Client: The target is a 3-keto-disaccharide hydrolase domain-containing protein.

Target sequence: MYVDAAVSSFFKPISGRTDQAAGIIFRIQDKDNYYILRVNALEDNINLYKYVAGRRSLIKGVPVNVESGKWQELRVENTGNRIQGFLNGQMVVEATDDTFSAGGVGIWTKADSVTCFDNVQITAR

Starting nanobody, numbered sequentially: QVQLVESGGGLVQSGDSLRLSCTASGRISDIQENGWYRQAPGKRRELVADIMGSGSAEYADSVKGRFTISRDNTKDTVYLQMNSLKPEDTAVYYCNADDILKGLSYWGKGTQVTVSS

Predicted starting complex, target first:
């Protein structure tokens, strides 16, 4: 259970049959209510979504270069209603949203095989 | 762990309809997103349609108005109704399930859809 936090993980998009996406999920209430900061190496973007009662809404999407086959760092920082997303240390997305104020954290990948995360870190703020 | 099995593909003529089914070995009511993707020879896999736990659905522009995704939690099955098929819809169609809270994604082996002119 976290109110304000920084969550980071390294990820490596692996080419193959799958979509090359990974994400950090945060302020998790349940399976139908949470935020996700999602990076996609095939589409070259980072999108901040929220799920409310199982309905996905885009808060903000940003085109960025996301290299396939290379370890990269994804990080989210949240303070109050401010949400900041970082790729390799650079802030690439910033938004405000009041839907959730606290909750669980996790990571997710769209790969159909081997887990591509390393060094998950959580820092309460 | 969830296995996904697609069925319902085949060879049809332009203008025909097909319904694809994707049956899961586990409960899909716990899955945050289910999707249908397709891959034509020499092309990258692309999203066709997805459906969220709320029942809300999104579609690729190329299939809007012709394809409908639905899911039946009592049968653990996701459907893709494909109407007004075109030769451009020819591809292997893959079922996908995203168990986002468990950090996992599942894919089926695919079913071939071929639309002749």
């Amino acid at each position: 259970m976290y109110v304000d936090a920084a969550v980071s993980s390294f990820f490596k998009p692996i080419s193959g049959r799958t979509d090359q996406a990974a994400g950090i999920i945060f302020r998790i209430q349940d399976k139908d209510n949470y935020y996700i900061l999602r990076v996609n190496a095939l589409e070259d973007n980072i999108n901040l979504y929220k799920y409310v009662a199982g309905r996905r809404s885009l808060i903000k999407g940003v085109p960025v270069n996301v290299e396939s086959g290379k370890w990269q760092e994804l990080r989210v920082e949240n303070t109050g209603n401010r949400i900041q997303g970082f790729l390799n240390g650079q802030m690439v997305v910033e938004a405000t949203d009041d839907t959730f104020s606290a909750g669980g954290v996790g990571i997710w990948t769209k790969a159909d095989s081997v887990t591509c995360f390393d060094n998950v870190q959580i820092t309460a703020r | 762990q969830v296995q996904l099995v697609e069925s319902g593909g085949g060879l049809v003529q332009s203008g025909d309809s097909l319904r694809l089914s994707c049956t899961a070995s586990g409960r899909i009511s716990d899955i945050q997103e289910n999707g249908w993707y397709r891959q034509a020879p020499g092309k990258r896999r692309e999203l066709v349609a997805d459906i969220m736990g709320s029942g809300s659905a999104e579609y690729a522009d190329s299939v809007k108005g012709r394809f409908t995704i639905s899911r039946d939690n009592t049968k653990d099955t996701v459907y893709l109704q494909m109407n007004s098929l075109k030769p451009e819809d020819t591809a292997v169609y893959y079922c996908n399930a995203d168990d986002i809270l468990k950090g996992l994604s599942y894919w089926g082996k695919g079913t071939q859809v071929t639309v002749s002119s």

Consultant: The structures are computer models, and every effect on binding is predicted from them rather than measured.

Client: Is Glu58Asp/Asp98Asn a predicted improvement or regression over the starting design?

Consultant: A regression, with no reliable binding pose. Originally, Glu58 in CDR2 forms a salt bridge with target Arg56, and Asp98 in CDR3 with target Lys110. Shortening one acid and neutralizing the other could weaken either pairing.

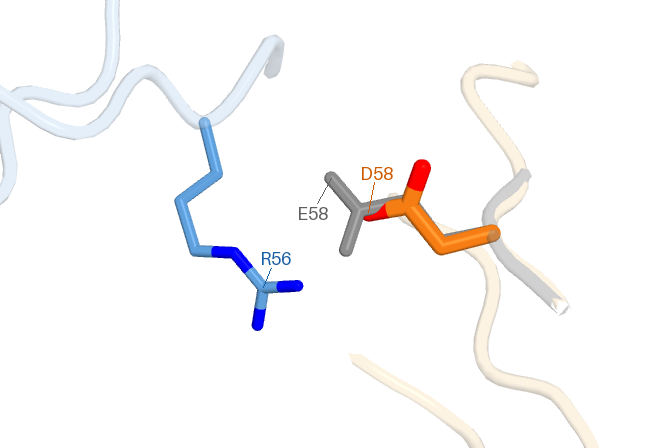
Glu58Asp beside target Arg56, overlaid on the earlier pose, with the old side chain gray, the new orange and target residues blue. Only one of the repeated predictions is pictured each time, with dashes for its possible hydrogen bonds; the description keeps to bonds found in a majority of the models.

Client: Is Ser56Ile/Ile100Val tolerated without predicted loss of affinity?

Consultant: No, predicted affinity falls and the pose becomes uncertain. Isoleucine cannot supply the hydrogen bond from CDR2's Ser56 to target Arg55. In CDR3, valine offers less bulk where Ile100 lies against target Ile25, Tyr34 and Trp108.

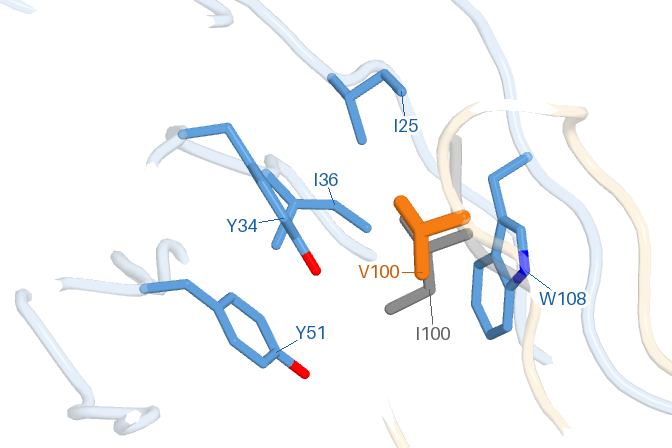
Ile100Val among target Ile25, Tyr34, Ile36, Tyr51 and Trp108.

Client: Does modelled binding survive Ser54Asp/Glu58Asp intact?

Consultant: Yes, about level, so the starting sequence remains the working design. Binder position 54 trades a hydrogen bond to the target's Gly54 backbone for a salt bridge with target Arg55. Asp58 still reaches target Arg56, which casts suspicion on Asp98Asn in the first mutant.

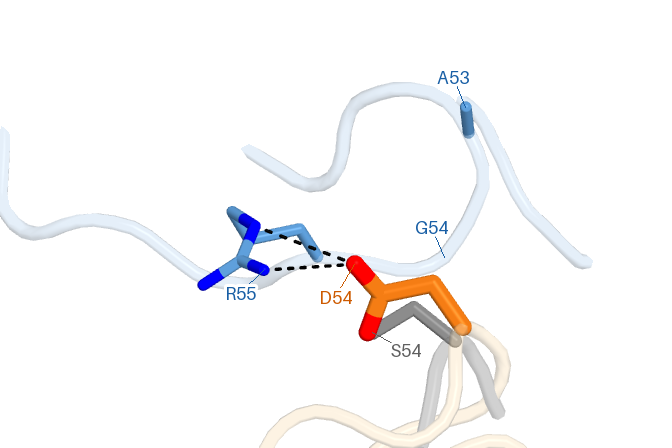
Ser54Asp beside target Ala53, Gly54 and Arg55.

Client: Does Met52Phe/Gly53Arg bring about stronger predicted binding?

Consultant: Yes, much stronger, and this becomes the working design. In CDR2, Gly53 only grazed the target. Arg53 forms a salt bridge with target Asp32 and a backbone hydrogen bond with target Gly54, and rests against target Lys31 despite their like charges. Phe52 keeps methionine's contact with target Arg56 but leaves Arg55, while binder Asp30 now pairs with Lys31. Arginine's contacts offer an attractive explanation, though the substitutions cannot be credited separately.

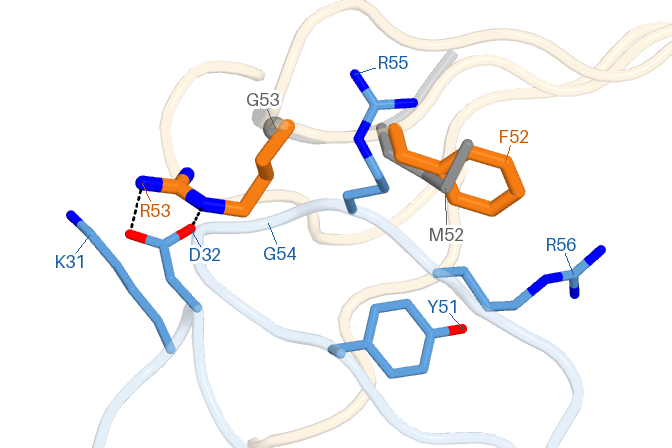
Met52Phe/Gly53Arg with target Lys31, Asp32, Tyr51, Gly54, Arg55 and Arg56.

Client: Is Asp30Ser/Arg53Ile expected to improve on that design or regress?

Consultant: To regress sharply. Ser30 in CDR1 loses the salt bridge to target Lys31, and Ile53 loses the one to target Asp32, touching only target Gly54. This loop of the target seems to want complementary charges.

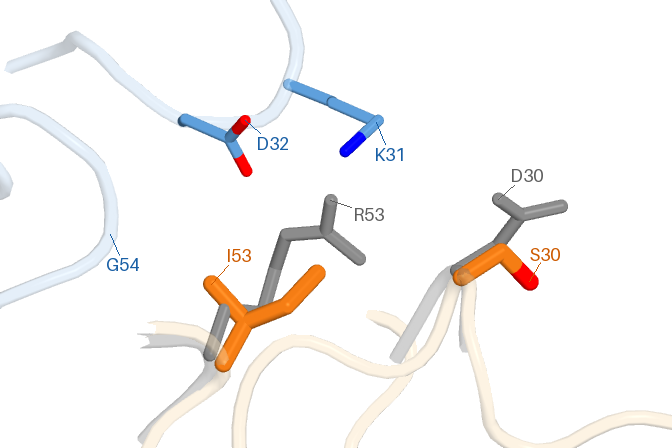
Arg53Ile/Asp30Ser near target Lys31, Asp32 and Gly54.

Client: Is Gln32Asp/Gly103Met tolerated in the predictions?

Consultant: No, expected affinity drops steeply. Binder position 32 leaves target Tyr34 to pair with target Lys31, and binder Asp30 loses its own bridge there. Met103 lies against target Trp108, which glycine hardly reached, while binder Asp98 loses contact with that ring. The new contacts may simply displace useful ones.

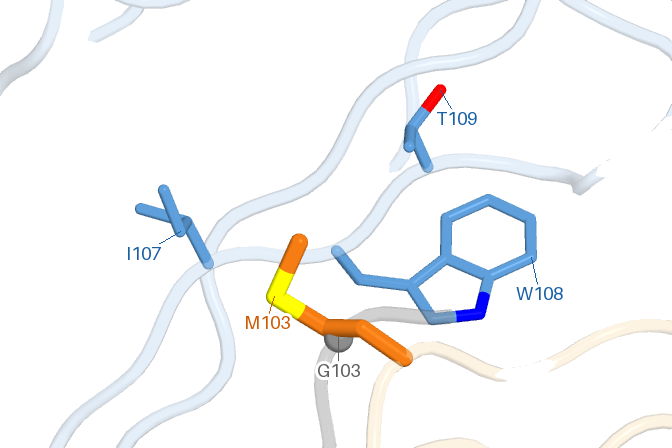
Gly103Met beside target Ile107, Trp108 and Thr109.

Client: Does predicted binding survive Asp30Glu/Phe52Leu?

Consultant: No, it weakens greatly, with no dependable pose. Glutamate keeps the charge that paired with target Lys31 but changes its reach. Leucine lacks the flat ring that lay against target Arg56. Shape may matter at either position.

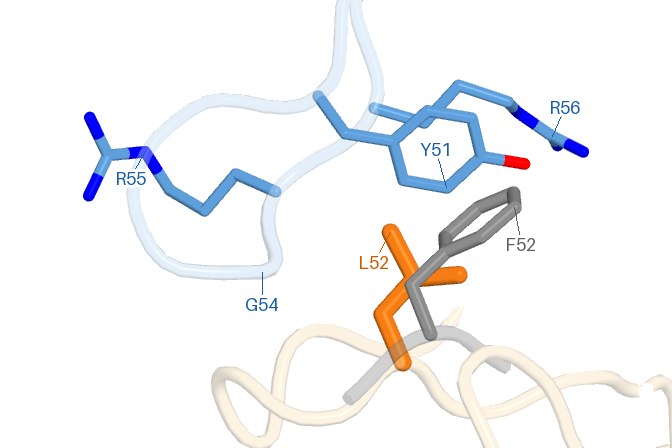
Phe52Leu near target Tyr51, Gly54, Arg55 and Arg56.

Client: Does Asp99Ile/Ser105Phe strengthen modelled binding?

Consultant: No, it weakens it considerably. In CDR3, Asp99 only brushed target Trp108, and Ile99 finds no lasting contact. Phe105 meets target Ala111 and Asp112, whereas serine lay against Lys110. Binder Asp30 and Glu33 also lose their bridges to target Lys31 and Arg38, suggesting a disturbance that reaches CDR1.

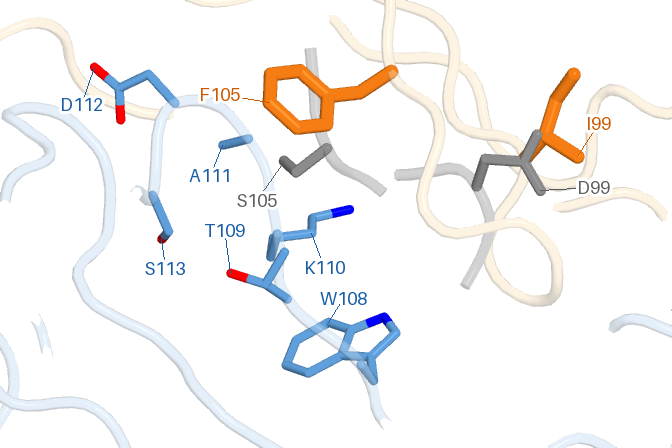
Ser105Phe/Asp99Ile with target Trp108, Thr109, Lys110, Ala111, Asp112 and Ser113.

Client: For predicted binding, is Ser56Glu/Ser105Leu an improvement or a regression?

Consultant: A regression. Glu56 turns a glancing contact with target Arg55 into a salt bridge, and Leu105 adds target Trp108 to serine's contact with Lys110. However, the binder's framework Tyr37 loses its hold on Lys110, and Glu33 its bridge to target Arg38. Those losses may outweigh the gains.

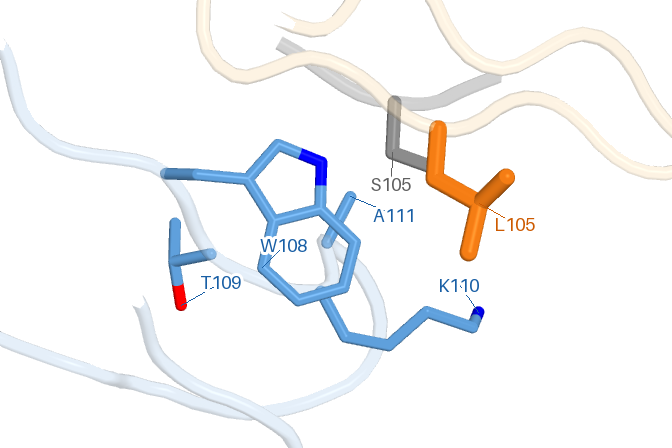
Ser105Leu beside target Trp108, Thr109, Lys110 and Ala111.

Client: Is Phe52Ile/Ser105Gln tolerated without loss of computed affinity?

Consultant: No, the computed loss is large and the pose unresolved. A branched chain replaces the ring against target Arg56, and a longer one replaces serine against target Lys110. Either could fit poorly.

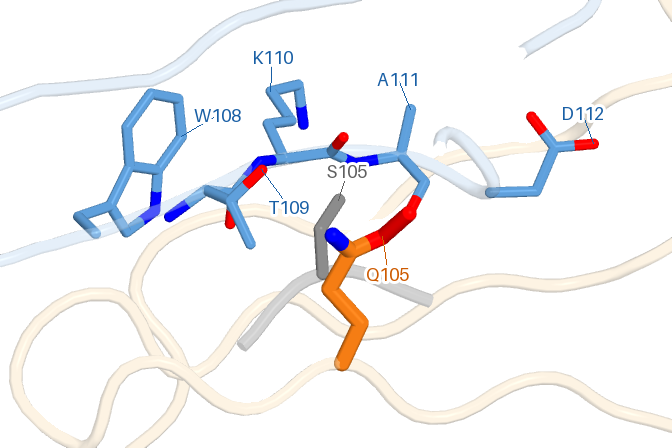
Ser105Gln near target Trp108, Thr109, Lys110, Ala111 and Asp112.

Client: Is binding expected to survive Arg53Tyr/Asp98Ile intact?

Consultant: No, it is predicted to be far weaker, and no convincing pose emerges. Both replacements are uncharged, so neither can keep its salt bridge, to target Asp32 and Lys110 respectively. Hydrophobic bulk seems a poor exchange.

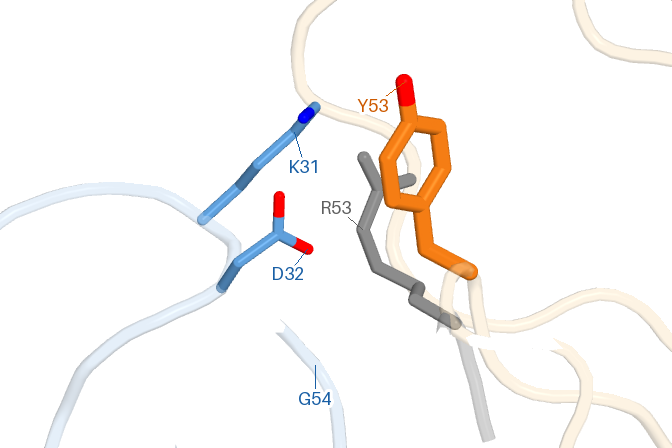
Arg53Tyr near target Lys31, Asp32 and Gly54.

Client: Does Asn96Glu/Asp98Tyr yield stronger predicted binding?

Consultant: No, much weaker, without a trustworthy pose. Both original CDR3 residues engaged target Lys110, Asn96 by a hydrogen bond and Asp98 by a salt bridge. Moving the negative charge to position 96 apparently fails to compensate, or tyrosine may crowd target Trp108.

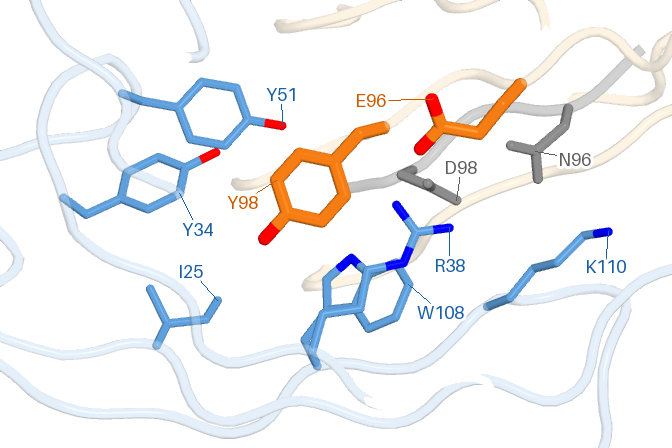
Asp98Tyr/Asn96Glu with target Ile25, Tyr34, Arg38, Tyr51, Trp108 and Lys110.

Client: Do the predictions make Ser54Gly/Ile100Val an improvement or a regression?

Consultant: A large regression, with the pose in doubt. Binder Ser54 sat against target Gly54 and Arg55, and glycine may loosen that part of CDR2. Valine again reduces the bulk facing target Ile25, Tyr34 and Trp108. Both valine mutants fare poorly, though each carries a second substitution.

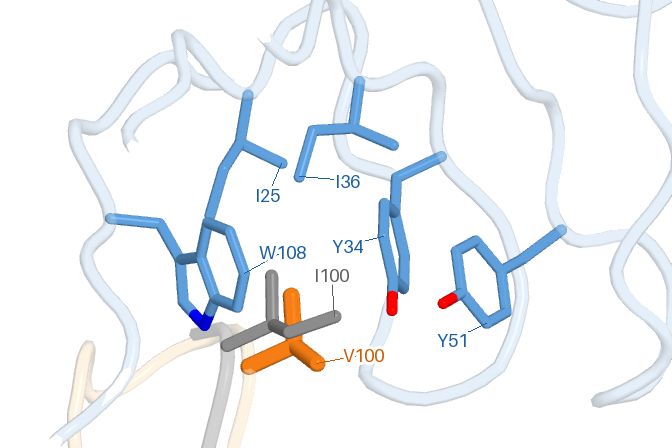
Ile100Val with target Ile25, Tyr34, Ile36, Tyr51 and Trp108.

Client: Is Arg53Asp/Asn96Trp predicted to be tolerated?

Consultant: No, modelled affinity falls heavily and no pose is well supported. Reversing the charge at binder position 53 would repel its former partner, target Asp32. Tryptophan also puts a large ring where Asn96 hydrogen-bonded to target Lys110.

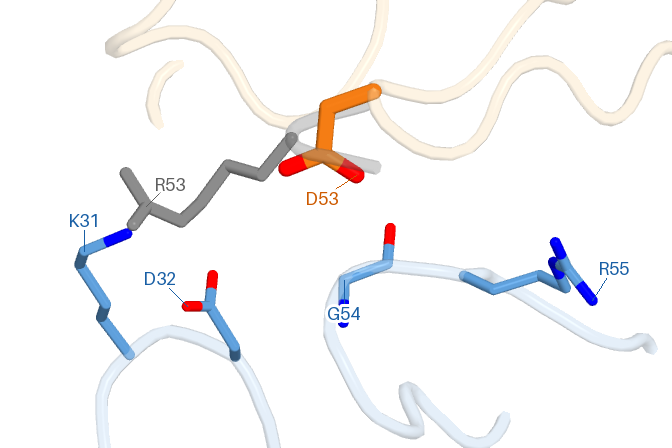
Arg53Asp near target Lys31, Asp32, Gly54 and Arg55.

Client: Does computed binding come through Phe52Gly/Leu104Lys intact?

Consultant: No, it weakens drastically. Lys104 in CDR3 keeps leucine's backbone hydrogen bond to target Trp108. Gly52, however, gives up the contact with target Arg56, and neighboring binder Arg53 loses its backbone bond to target Gly54. That points toward the missing ring, without clearing lysine.

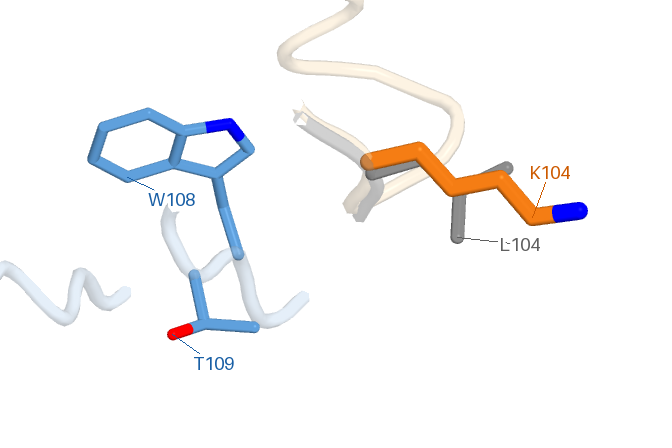
Leu104Lys beside target Trp108 and Thr109.

Client: Does Glu33Tyr/Ser54Leu produce stronger binding in the models?

Consultant: No, far weaker, and the pose is unreliable. Glu33 in CDR1 bridges target Arg38 and Arg56 and hydrogen-bonds to Tyr51, a network that neutral tyrosine cannot reproduce. Leucine may also be too bulky where serine met target Gly54 and Arg55.

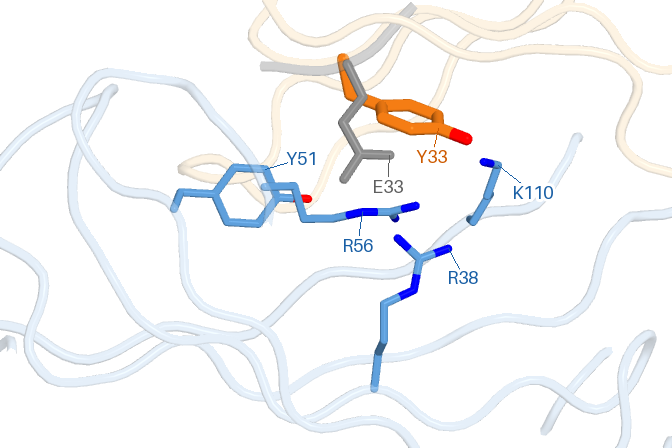
Glu33Tyr overlaid on the earlier pose, with target Arg38, Tyr51, Arg56 and Lys110.

Client: Is Asp98Glu/Ile100His a predicted improvement or regression?

Consultant: An improvement, and it becomes the working design. The longer Glu98 keeps the contacts with target Lys110 and Trp108 and adds a salt bridge to Arg38. His100 retains isoleucine's contacts with target Ile25, Tyr34 and Trp108, extends to Ile36 and Tyr51, and hydrogen-bonds to Tyr34. A polar ring plausibly suits this tyrosine-lined patch, although either substitution could account for the gain.

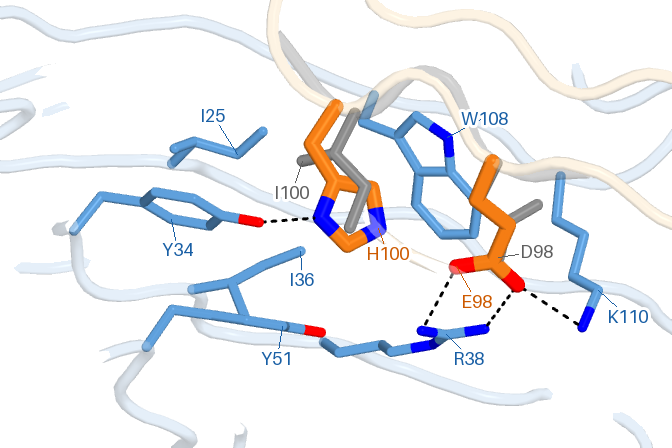
Ile100His/Asp98Glu among target Ile25, Tyr34, Ile36, Arg38, Tyr51, Trp108 and Lys110.

Client: Is Arg53Gln/Ser56Asn tolerated without loss of expected affinity?

Consultant: No, the predicted loss is severe, and the pose is uncertain. Glutamine is long and polar but lacks the charge to bridge target Asp32. Asparagine also enlarges the serine resting against target Arg55, so the cause may be shared.

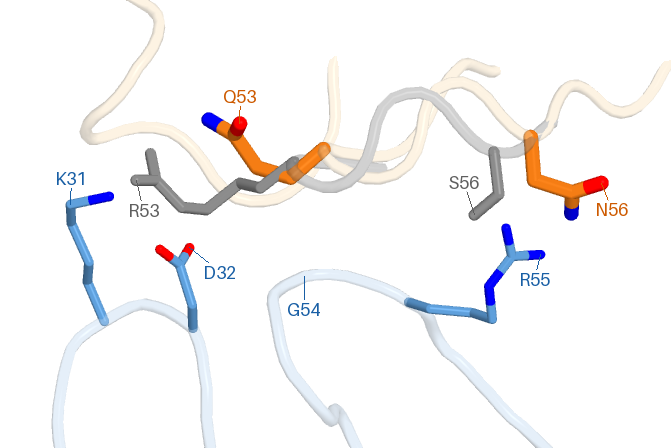
Arg53Gln/Ser56Asn near target Lys31, Asp32, Gly54 and Arg55.

Client: Which design comes out best overall?

Consultant: The one carrying Met52Phe/Gly53Arg/Asp98Glu/Ile100His. It is predicted to bind far better than the start, with moderate confidence in the modelled interface.

Final sequence: QVQLVESGGGLVQSGDSLRLSCTASGRISDIQENGWYRQAPGKRRELVADIFRSGSAEYADSVKGRFTISRDNTKDTVYLQMNSLKPEDTAVYYCNAEDHLKGLSYWGKGTQVTVSS

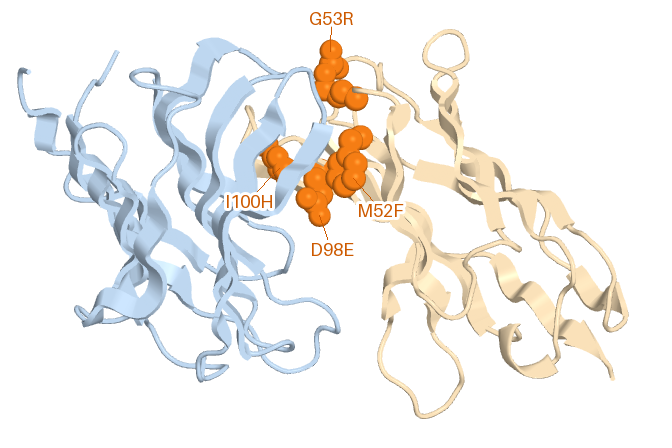
The final complex, with the target pale blue, the binder pale orange and side chains that differ from the start as orange spheres.

Client: What does this target want from a binder?

Consultant: The predictions favor acids facing its basic residues: binder Asp30 for Lys31, Glu33 for Arg38 and Arg56, an acid at 58 for Arg56, and Glu98 for Arg38 and Lys110. At binder position 53 they favor a positive charge, with arginine reaching target Asp32. They also favor rings at two binder positions: Phe52 against target Arg56, and His100 in the patch formed by target Ile25, Tyr34, Ile36, Tyr51 and Trp108.

They argue against removing those charges, replacing Phe52 with an aliphatic residue or glycine, shrinking position 100, or adding bulk at 56, 96, 103 or 105. An extra salt bridge is no guarantee of a predicted gain, especially when existing contacts are lost. Because the substitutions all come in pairs, each single-position preference remains an inference.